# Shaping a nanobody against RsbS

An aspartate sits in a loop just ahead of a helix, at the centre of a patch that mixes acidic and hydrophobic side chains. The patch belongs to our target, RsbS, a negative regulator of sigma-B from Actinomycetes. Nothing here is measured: the structures and every effect on binding are a model's predictions.

Target sequence: MVEVGGVLVATLGDELDDAEALAFQHDVAARVVRERVRGVLLDISALEVVDSFISKVIGDTASVVRVLGARVAVVGMRPAVAITLVELGLPLAGVTTALTLDHGMRALTRPGDGAGLPPVGDGAARGPGTP

Starting nanobody: QVQLQESGGGLVQAGGSLRLSCAASGTISNIERMGWYRQAPGKEREFVATIRVSGGKDYADSVKGRFTISRDNAKNTVYLQMNSLKPEDTAVYYCAVNLNYRSPSDDAWDYWGQGTQVTVSS

Here is the predicted structure of the unmutated complex.
Amino acid sequence: MVEVGGVLVATLGDELDDAEALAFQHDVAARVVRERVRGVLLDISALEVVDSFISKVIGDTASVVRVLGARVAVVGMRPAVAITLVELGLPLAGVTTALTLDHGMRALTRPGDGAGLPPVGDGAARGPGTP
Amino acid sequence: QVQLQESGGGLVQAGGSLRLSCAASGTISNIERMGWYRQAPGKEREFVATIRVSGGKDYADSVKGRFTISRDNAKNTVYLQMNSLKPEDTAVYYCAVNLNYRSPSDDAWDYWGQGTQVTVSS
């Protein structure tokens, strides 16, 4: 995990065992508190296949970060993974998503981004996200 | 109804290798988790390895570094490559599957195979 400008970039590896996946969640939460980061980018670009367990780990990690008072966005999701999440009924509702790390970083560092606000017309197209 | 059939067991000398297979058949839309357990005579059934459809693998400490679990999702088949076999590995090996999500602490399984004998001679 790497911190850039008060934002923690955490990469979820592919094919994690159960202990590694739960350790990732714990490690992200610990870094948020220790480093007092204002945001977390959950980079899932390494994932080729997800299941209900990994999907829950992603969603729960995002929720823990929000409960700790930091912003969070999921970035780098592959199309096959997105399709699987929808099929599992786990589309990461309420979690901000972005196509690239750069878009995610901008979403986390932009003042005034929040759920229920009108779309910001800054010329960038972004997917729906609900912090 | 899901049916599981193990194969690939047999007799092997210590230090040798075997590869077990377990094919799942029946009405199957998804198998979230597949695993291997073993039972030696007079002992309780014990955990060997599990693999999730996402590819995450877990092993018992006694087999780490010697056994490798893998799965072919298209064939609904799980494999156990067993290397550096020891007489203590002698047991009936069972495969098991879950069709739905189970937490890491949940050791309940939806379906079990009939078992295949592995015998490791010294």
């Amino acid at each position: 995990m790497v911190e850039v400008g008060g934002v923690l970039v955490a990469t979820l590896g592919d094919e994690l065992d159960d202990a590694e996946a739960l350790a990732f969640q714990h490690d992200v939460a610990a870094r948020v508190v220790r480093e007092r980061v204002r945001g977390v980018l959950l980079d899932i670009s390494a994932l080729e296949v997800v299941d209900s367990f990994i999907s829950k780990v992603i969603g729960d990690t995002a929720s823990v970060v929000r409960v700790l008072g930091a912003r969070v966005a999921v970035v780098g999701m592959r199309p096959a993974v997105a399709i699987t999440l929808v099929e599992l009924g786990l589309p990461l509702a309420g979690v901000t998503t972005a196509l690239t790390l750069d878009h995610g970083m901008r979403a986390l560092t932009r003042p005034g981004d929040g759920a229920g606000l009108p779309p910001v017309g800054d010329g960038a197209a972004r997917g729906p996200g609900t912090p | 109804q899901v049916q599981l059939q193990e194969s690939g067991g047999g007799l092997v000398q210590a230090g040798g290798s075997l590869r077990l297979s377990c094919a799942a058949s029946g009405t199957i839309s998804n198998i979230e988790r597949m695993g291997w357990y073993r039972q030696a005579p007079g002992k309780e059934r014990e955990f060997v390895a599990t693999i999730r459809v996402s590819g995450g693998k877990d092993y018992a400490d006694s087999v780490k570094g010697r056994f490798t679990i893998s799965r072919d999702n298209a064939k609904n088949t799980v494999y156990l490559q067993m290397n550096s076999l020891k007489p203590e590995d002698t047991a009936v090996y069972y495969c098991a599957v879950n069709l739905n999500y189970r937490s890491p602490s949940d050791d309940a399984w939806d379906y079990w195979g009939q078992g295949t004998q592995v015998t490791v001679s010294s």

Numbering runs sequentially along each chain, not by an antibody scheme. Residues marked "target" belong to RsbS, and all others, including every mutation, belong to the binder.

The central aspartate is target D51. At the start, R52, V53 and S54 of CDR2 gather around it, while R52 and K57 form salt bridges with target D18 and E15, respectively. E32 of CDR1 hydrogen-bonds to target S52, and Y101 and P104 of CDR3 lie against target F53.

## CDR3 and the CDR2 turn

Step 1 is S105Y, at a CDR3 serine with no lasting contact with the target. Given S105Y, the model expects essentially unaltered binding. The tyrosine reaches target L22, but this peripheral contact apparently adds little, and the starting design remains the running best.

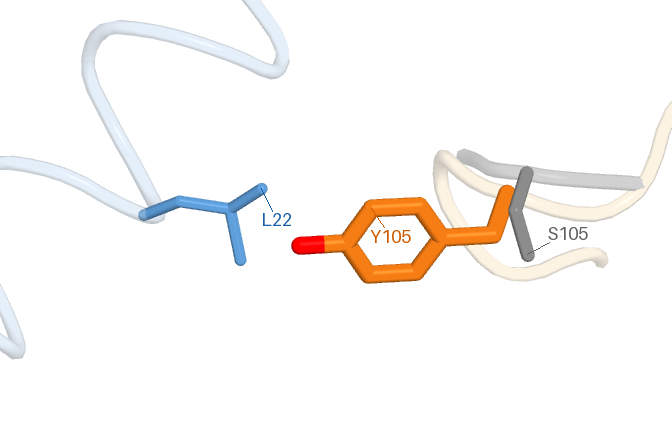
S105Y beside target L22, with the old side chain gray, the new one orange and the target blue. Dashes in these pictures mark polar contacts in a single prediction; the description keeps to bonds found in a majority of the models.

Step 2, V53P+G55P, replaces a valine resting on target D51 and a glycine grazing target E15. With both prolines present, the binder's hold is predicted to loosen sharply. The model cannot place this variant reliably, so there are no new contacts to read. Proline restricts the backbone and removes its amide hydrogen, which may distort the CDR2 turn.

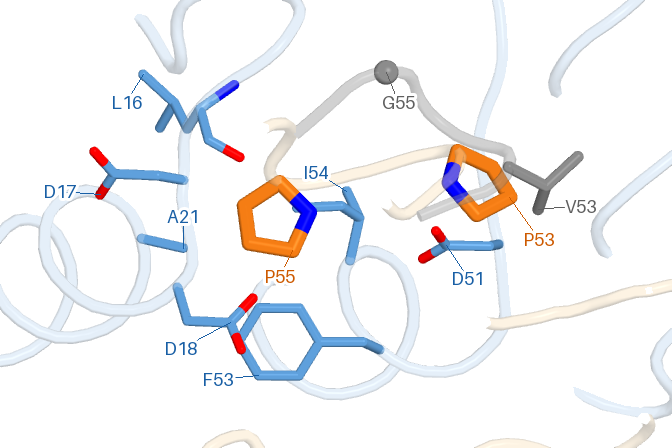
V53P+G55P laid onto the earlier design's pose, near target L16, D18, D51 and F53.

Step 3, V53Y+G55V, changes the same neighbours of target D51 and E15. The binder bearing this pair is predicted to stick far worse than the running best. Again no dependable pose emerges. Both pairs remove G55, hinting that the turn needs its flexibility, though losing V53 could equally be responsible.

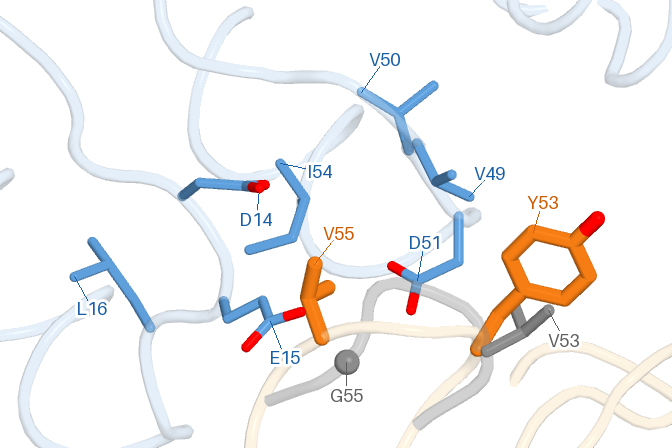
V53Y+G55V laid onto the earlier design's pose, near target E15, V49, V50 and D51.

Step 4, S103G, trims a CDR3 serine that has no regular partner on the target. Given S103G, the model expects greatly improved binding, and this becomes the running best. The glycine only brushes target F53, and the main changes lie elsewhere. R52 gains a salt bridge with target D51 and a hydrogen bond to the backbone of target L16, while E32 packs against target D51 without its earlier charge conflict. K57 loses its salt bridge, and S54 its packing on target D51. A more pliable CDR3 may let the whole binder settle into a better position.

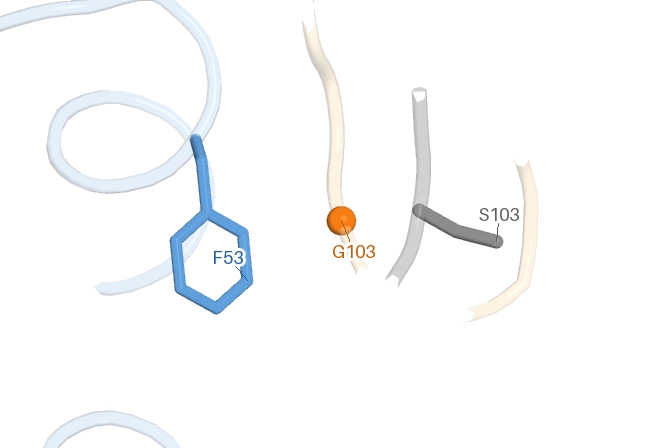
S103G beside target F53.

## Around target D18 and S52

Step 5 adds S54L+D58G to the S103G design. S54 lies against target V50 and hydrogen-bonds to target D51, while D58 sits near the like charges of target D17 and D18. Provided both mutations are present, the predicted hold loosens greatly, and the pose becomes uncertain. Any relief from charge repulsion is probably outweighed by the lost serine hydroxyl, the leucine's bulk or a slacker backbone at 58.

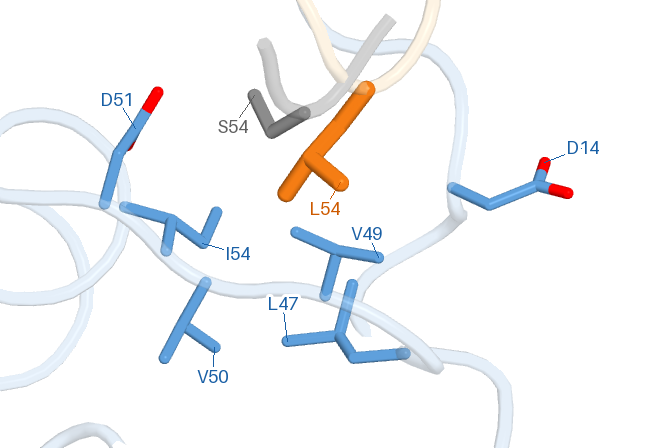
S54L among target V49, V50, D51 and I54.

Step 6 is E32P+G55R. E32 touches target D51 and hydrogen-bonds to both the backbone and side chain of target S52, and G55 skims target E15. The binder bearing these mutations is expected to stick far worse than the running best. No trustworthy complex results. Proline cannot reproduce the glutamate's hydrogen bonds and arginine may strain the turn, but the two effects cannot be separated.

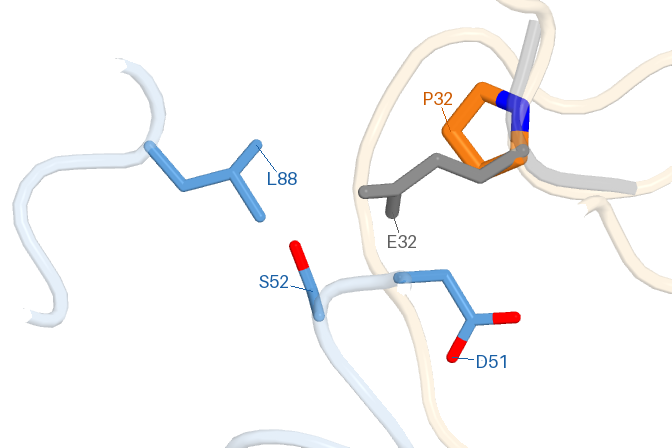
E32P laid onto the earlier design's pose, near target D51, S52 and L88.

Step 7, G103L, puts a branched side chain where glycine brushes target F53. Given G103L, the model expects much diminished binding. Leucine finds no stable partner, R52 loses its links to target L16 and I54 and its salt bridge with target D51, and the E32 charge conflict returns. This largely undoes step 4, suggesting that position 103 acts through the seating of the other loops.

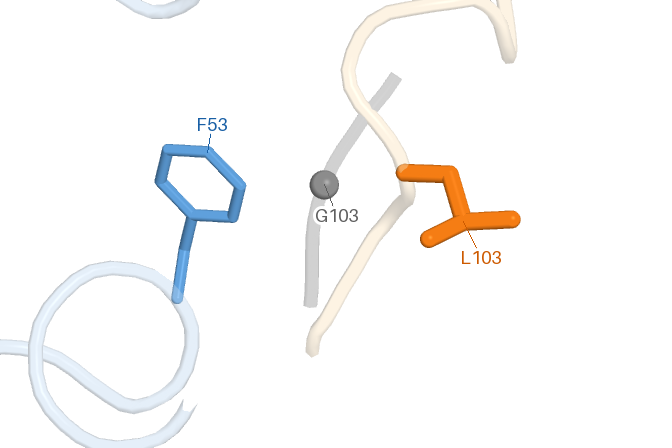
G103L beside target F53.

Step 8 is E32M+R52N. E32 bonds to target S52, while R52 bridges target D18 and D51, bonds to the backbone of target L16 and lies along target F53 and I54. With this pair present, the modelled hold loosens drastically, leaving no reliable pose. Methionine is a poor hydrogen-bond partner and asparagine is short and neutral, so either could be at fault.

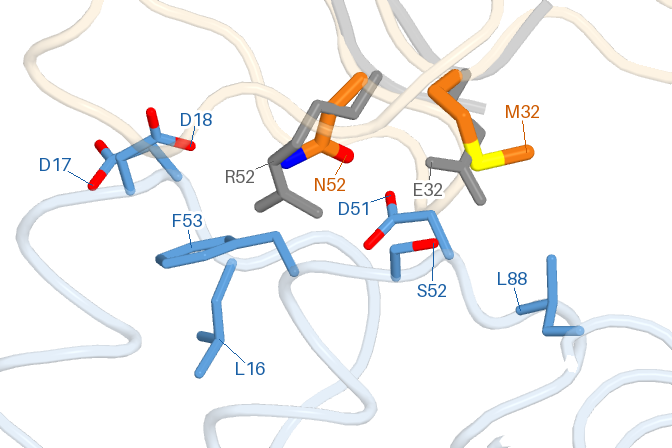
E32M+R52N laid onto the earlier design's pose, near target L16, D18, D51 and S52.

Step 9, N30R+D58N, changes a CDR1 asparagine that just reaches target L88 and the aspartate facing target D17 and D18. The binder bearing both is predicted to stick better than the running best and takes its place, keeping S103G. R30 packs against target L88 and hydrogen-bonds to the backbone of target V50. N58 rests on target D18 and bonds to its backbone and side chain. Longer reach at 30 and an amide in place of a repelling charge at 58 both plausibly help, though neither is tested alone.

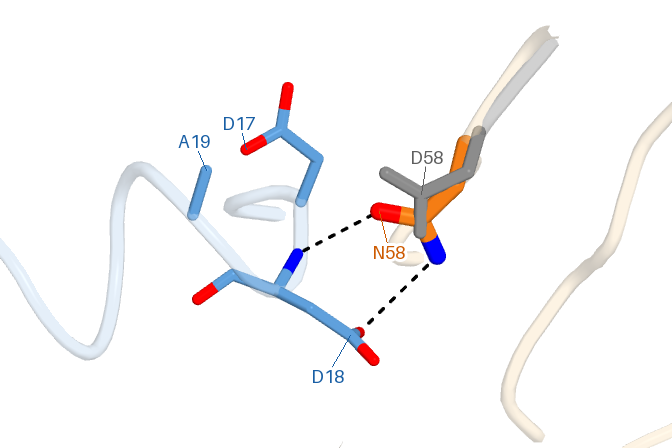
D58N beside target D17, D18 and A19.

## Along the target's V49 to D51 loop

Step 10 makes S54H in this triple mutant. S54 touches target V50 and holds target D51 through both its backbone and its hydroxyl. Given S54H, the model expects severely diminished binding. Histidine lies against target E15 and V49 without those hydrogen bonds. N100 gains a bond to target S52, but R52 loses its bond to target L16 and its packing on target D51 and F53. The ring seems too large to sit where serine does.

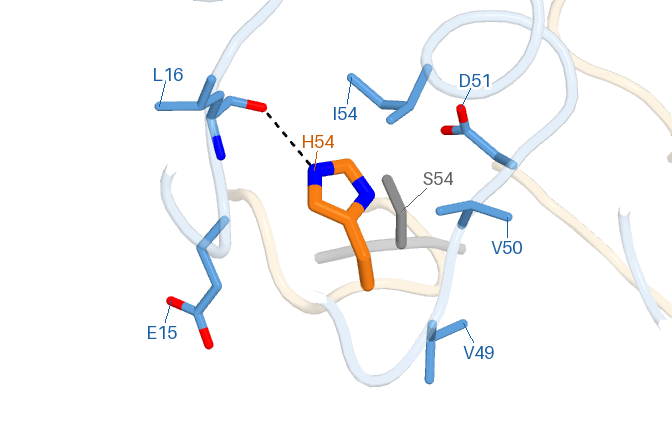
S54H among target E15, V49, V50 and D51.

Step 11, S54G+N58Y, replaces the serine bonded to target D51 and the asparagine bonded to target D18. Provided both are present, the hold is predicted to loosen. G54 makes only glancing contact with target E15 and V49, as Y58 does with target D17, and R52 no longer packs against target D51. Lost hydrogen bonds at either site could explain the decline.

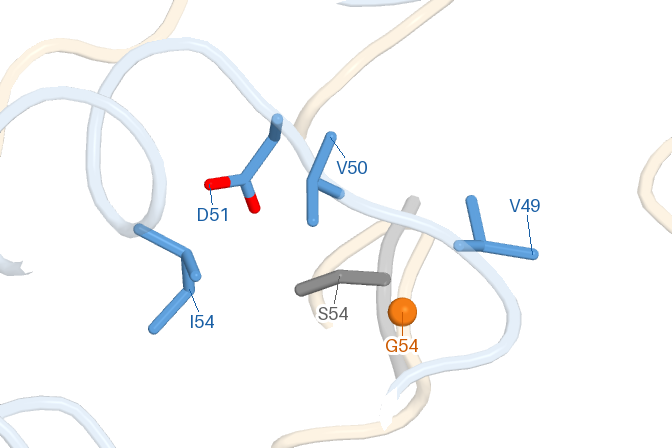
S54G among target V49, V50, D51 and I54.

Step 12 is R30K+G103L, where R30 engages target V50 and L88 and G103 lightly touches target F53. The binder bearing this pair is computed to stick worse than the running best. Lysine keeps the charge but no steady contact, and leucine merely grazes target K56. R102 picks up target S52, while P104 leaves target D18. Arginine's reach may matter, but G103L is unfavourable alone in step 7, so the loss cannot be pinned on R30K.

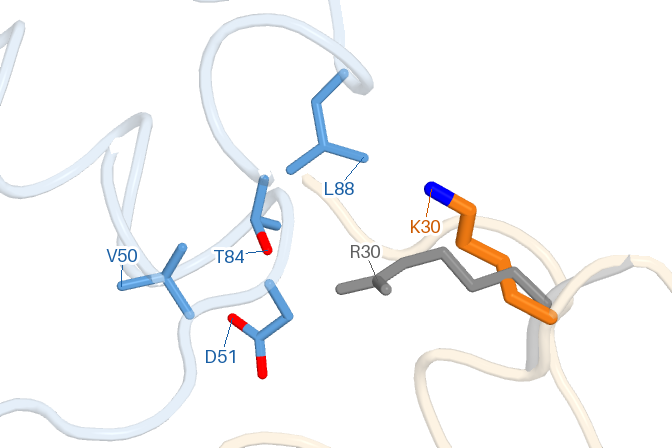
R30K near target V50, D51, T84 and L88.

Step 13, S54R+G103H, alters the serine at target D51 and the glycine beside target F53. Given both, the model expects far weaker binding. H103 finds no lasting partner, although Y101 gains contact with target S52 and K56. R54 forms a salt bridge with target D51, bonds to the backbone of target L16 and packs against target V49, D51 and I54. Meanwhile R52 loses that same bridge and bond, along with target I54. The new arginine appears to displace the old one, so an attractive new contact need not be a net gain.

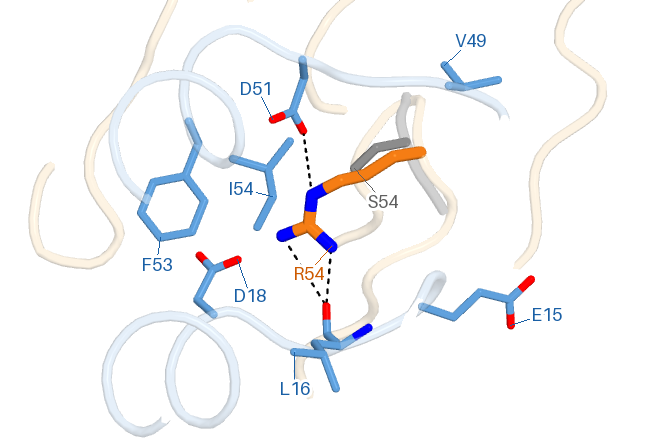
S54R among target L16, V49, D51 and I54.

## Between target L16 and I54

Step 14, R52N+G55Y, changes the arginine spanning target D18 and D51 and the glycine at the edge of target E15. With these present, the predicted hold loosens steeply, and the model settles on no convincing pose. Lost salt bridges and a strained turn are both plausible causes.

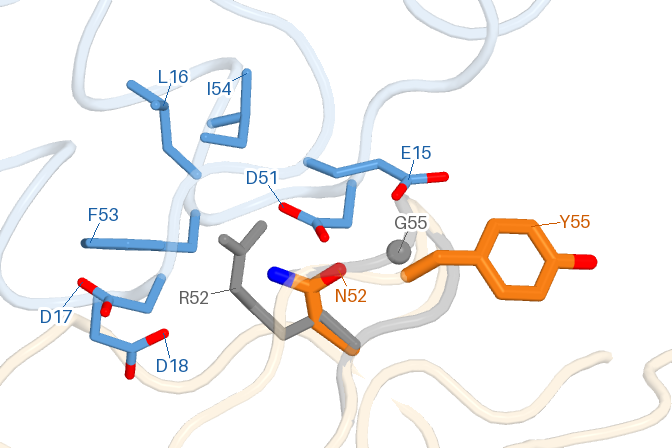
R52N+G55Y laid onto the earlier design's pose, near target E15, D18, D51 and F53.

Step 15, G56H, enlarges a CDR2 glycine that skirts target E15, L16 and D17. The binder bearing G56H is predicted to stick far worse than the running best. Histidine packs against target L16 and I54, and R52 loses its hydrogen bond to the first and its packing on the second. The glycine probably leaves room that the arginine needs.

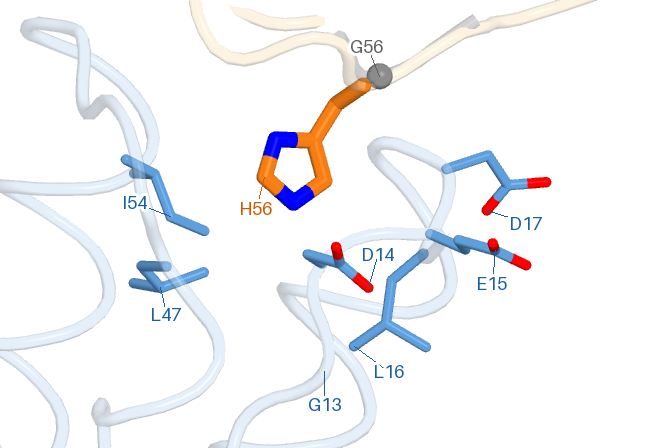
G56H among target E15, L16, D17 and I54.

Step 16, G56Y, tries tyrosine at the same glycine beside target E15 to D17. Given G56Y, the model expects greatly diminished binding. Tyrosine bonds to the backbone of target G13 and nestles among target D14, L16, A21, F53 and I54, and Y101 gains target S52. Yet R52 suffers the same losses as with histidine and also gives up its salt bridge with target D51, whose charge again conflicts with E32. Even extensive packing seems unable to pay for unsettling R52.

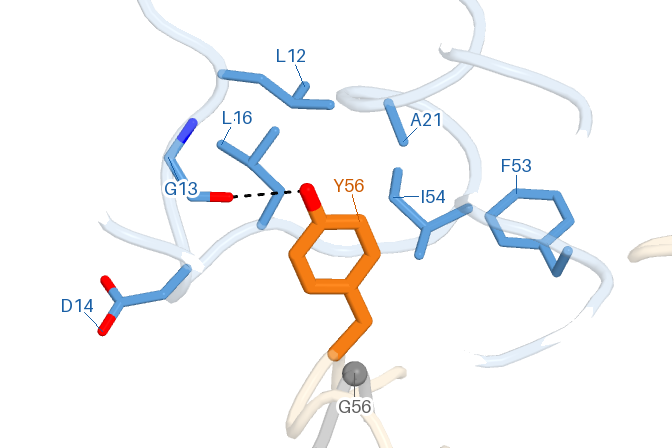
G56Y among target G13, D14, L16, A21, F53 and I54.

Step 17, R52Q, changes only the arginine that links target L16, D18, D51, F53 and I54. Provided glutamine is there, the computed hold loosens greatly. Q52 manages just a hydrogen bond to target D18, and S54 loses its packing on target V50 and its side-chain bond to target D51. This is the most direct sign that arginine's charge and length matter, and that it may also steady S54.

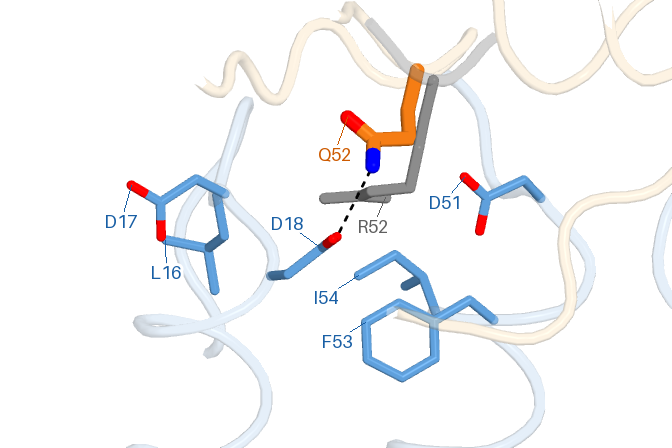
R52Q among target L16, D18, D51, F53 and I54.

Step 18 is S54N+P104R. S54 bonds to target D51, and P104 rests on target D18, L22 and F53. The binder bearing both is expected to stick far worse than the running best. N54 touches target V49 and D51 without hydrogen bonding, and R104 has no stable contact. R102 gains target S52, while Y101 stops packing against target D18. Losing either serine's bonds or proline's compact fit could account for the result.

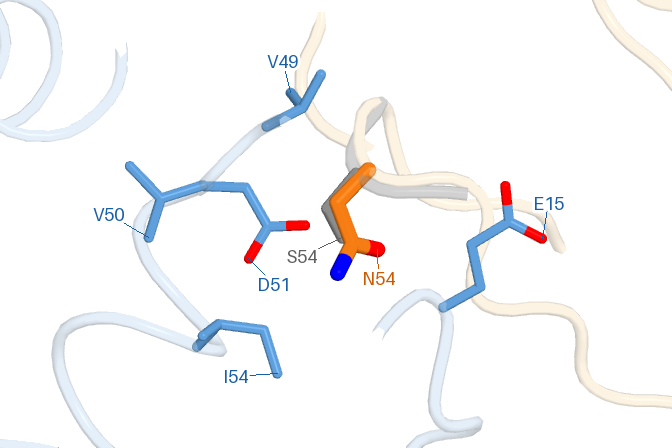
S54N among target E15, V49, V50 and D51.

## The whole interface

The best design overall is N30R+D58N+S103G. It is predicted to bind far better than the start, and its interface is modelled with confidence.

Final sequence: QVQLQESGGGLVQAGGSLRLSCAASGTISRIERMGWYRQAPGKEREFVATIRVSGGKNYADSVKGRFTISRDNAKNTVYLQMNSLKPEDTAVYYCAVNLNYRGPSDDAWDYWGQGTQVTVSS

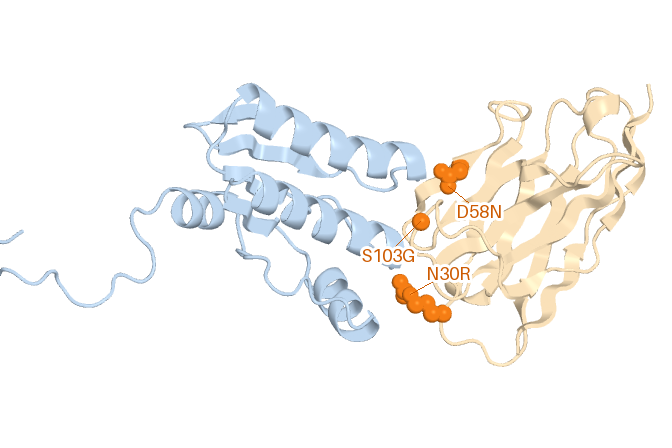
The final complex, with the target pale blue, the binder pale orange and the side chains that differ from the start as orange spheres.

The predictions favour an interface built around R52, whose charge spans target D18 and D51 while its long side chain lies against target F53 and I54. Beside it they favour serine at 54, small and able to hydrogen-bond to target D51. Glycine is preferred at 56 and 103, apparently to let R52 seat properly.

Around that core, the model prefers the pairing of arginine at 30, reaching target V50 and L88, with a neutral amide at 58, facing target D18. E32 supplies hydrogen bonds to target S52, V53 rests on target D51, and the rings of Y101 and P104 cover target F53. The case for keeping these four, and G55, is less direct, since Y101 is never mutated and the others change only in pairs.

The predictions argue against shortening or neutralising R52, putting prolines in the CDR2 turn, and adding bulk at 54, 56 or 103, especially where a new contact comes at the expense of R52.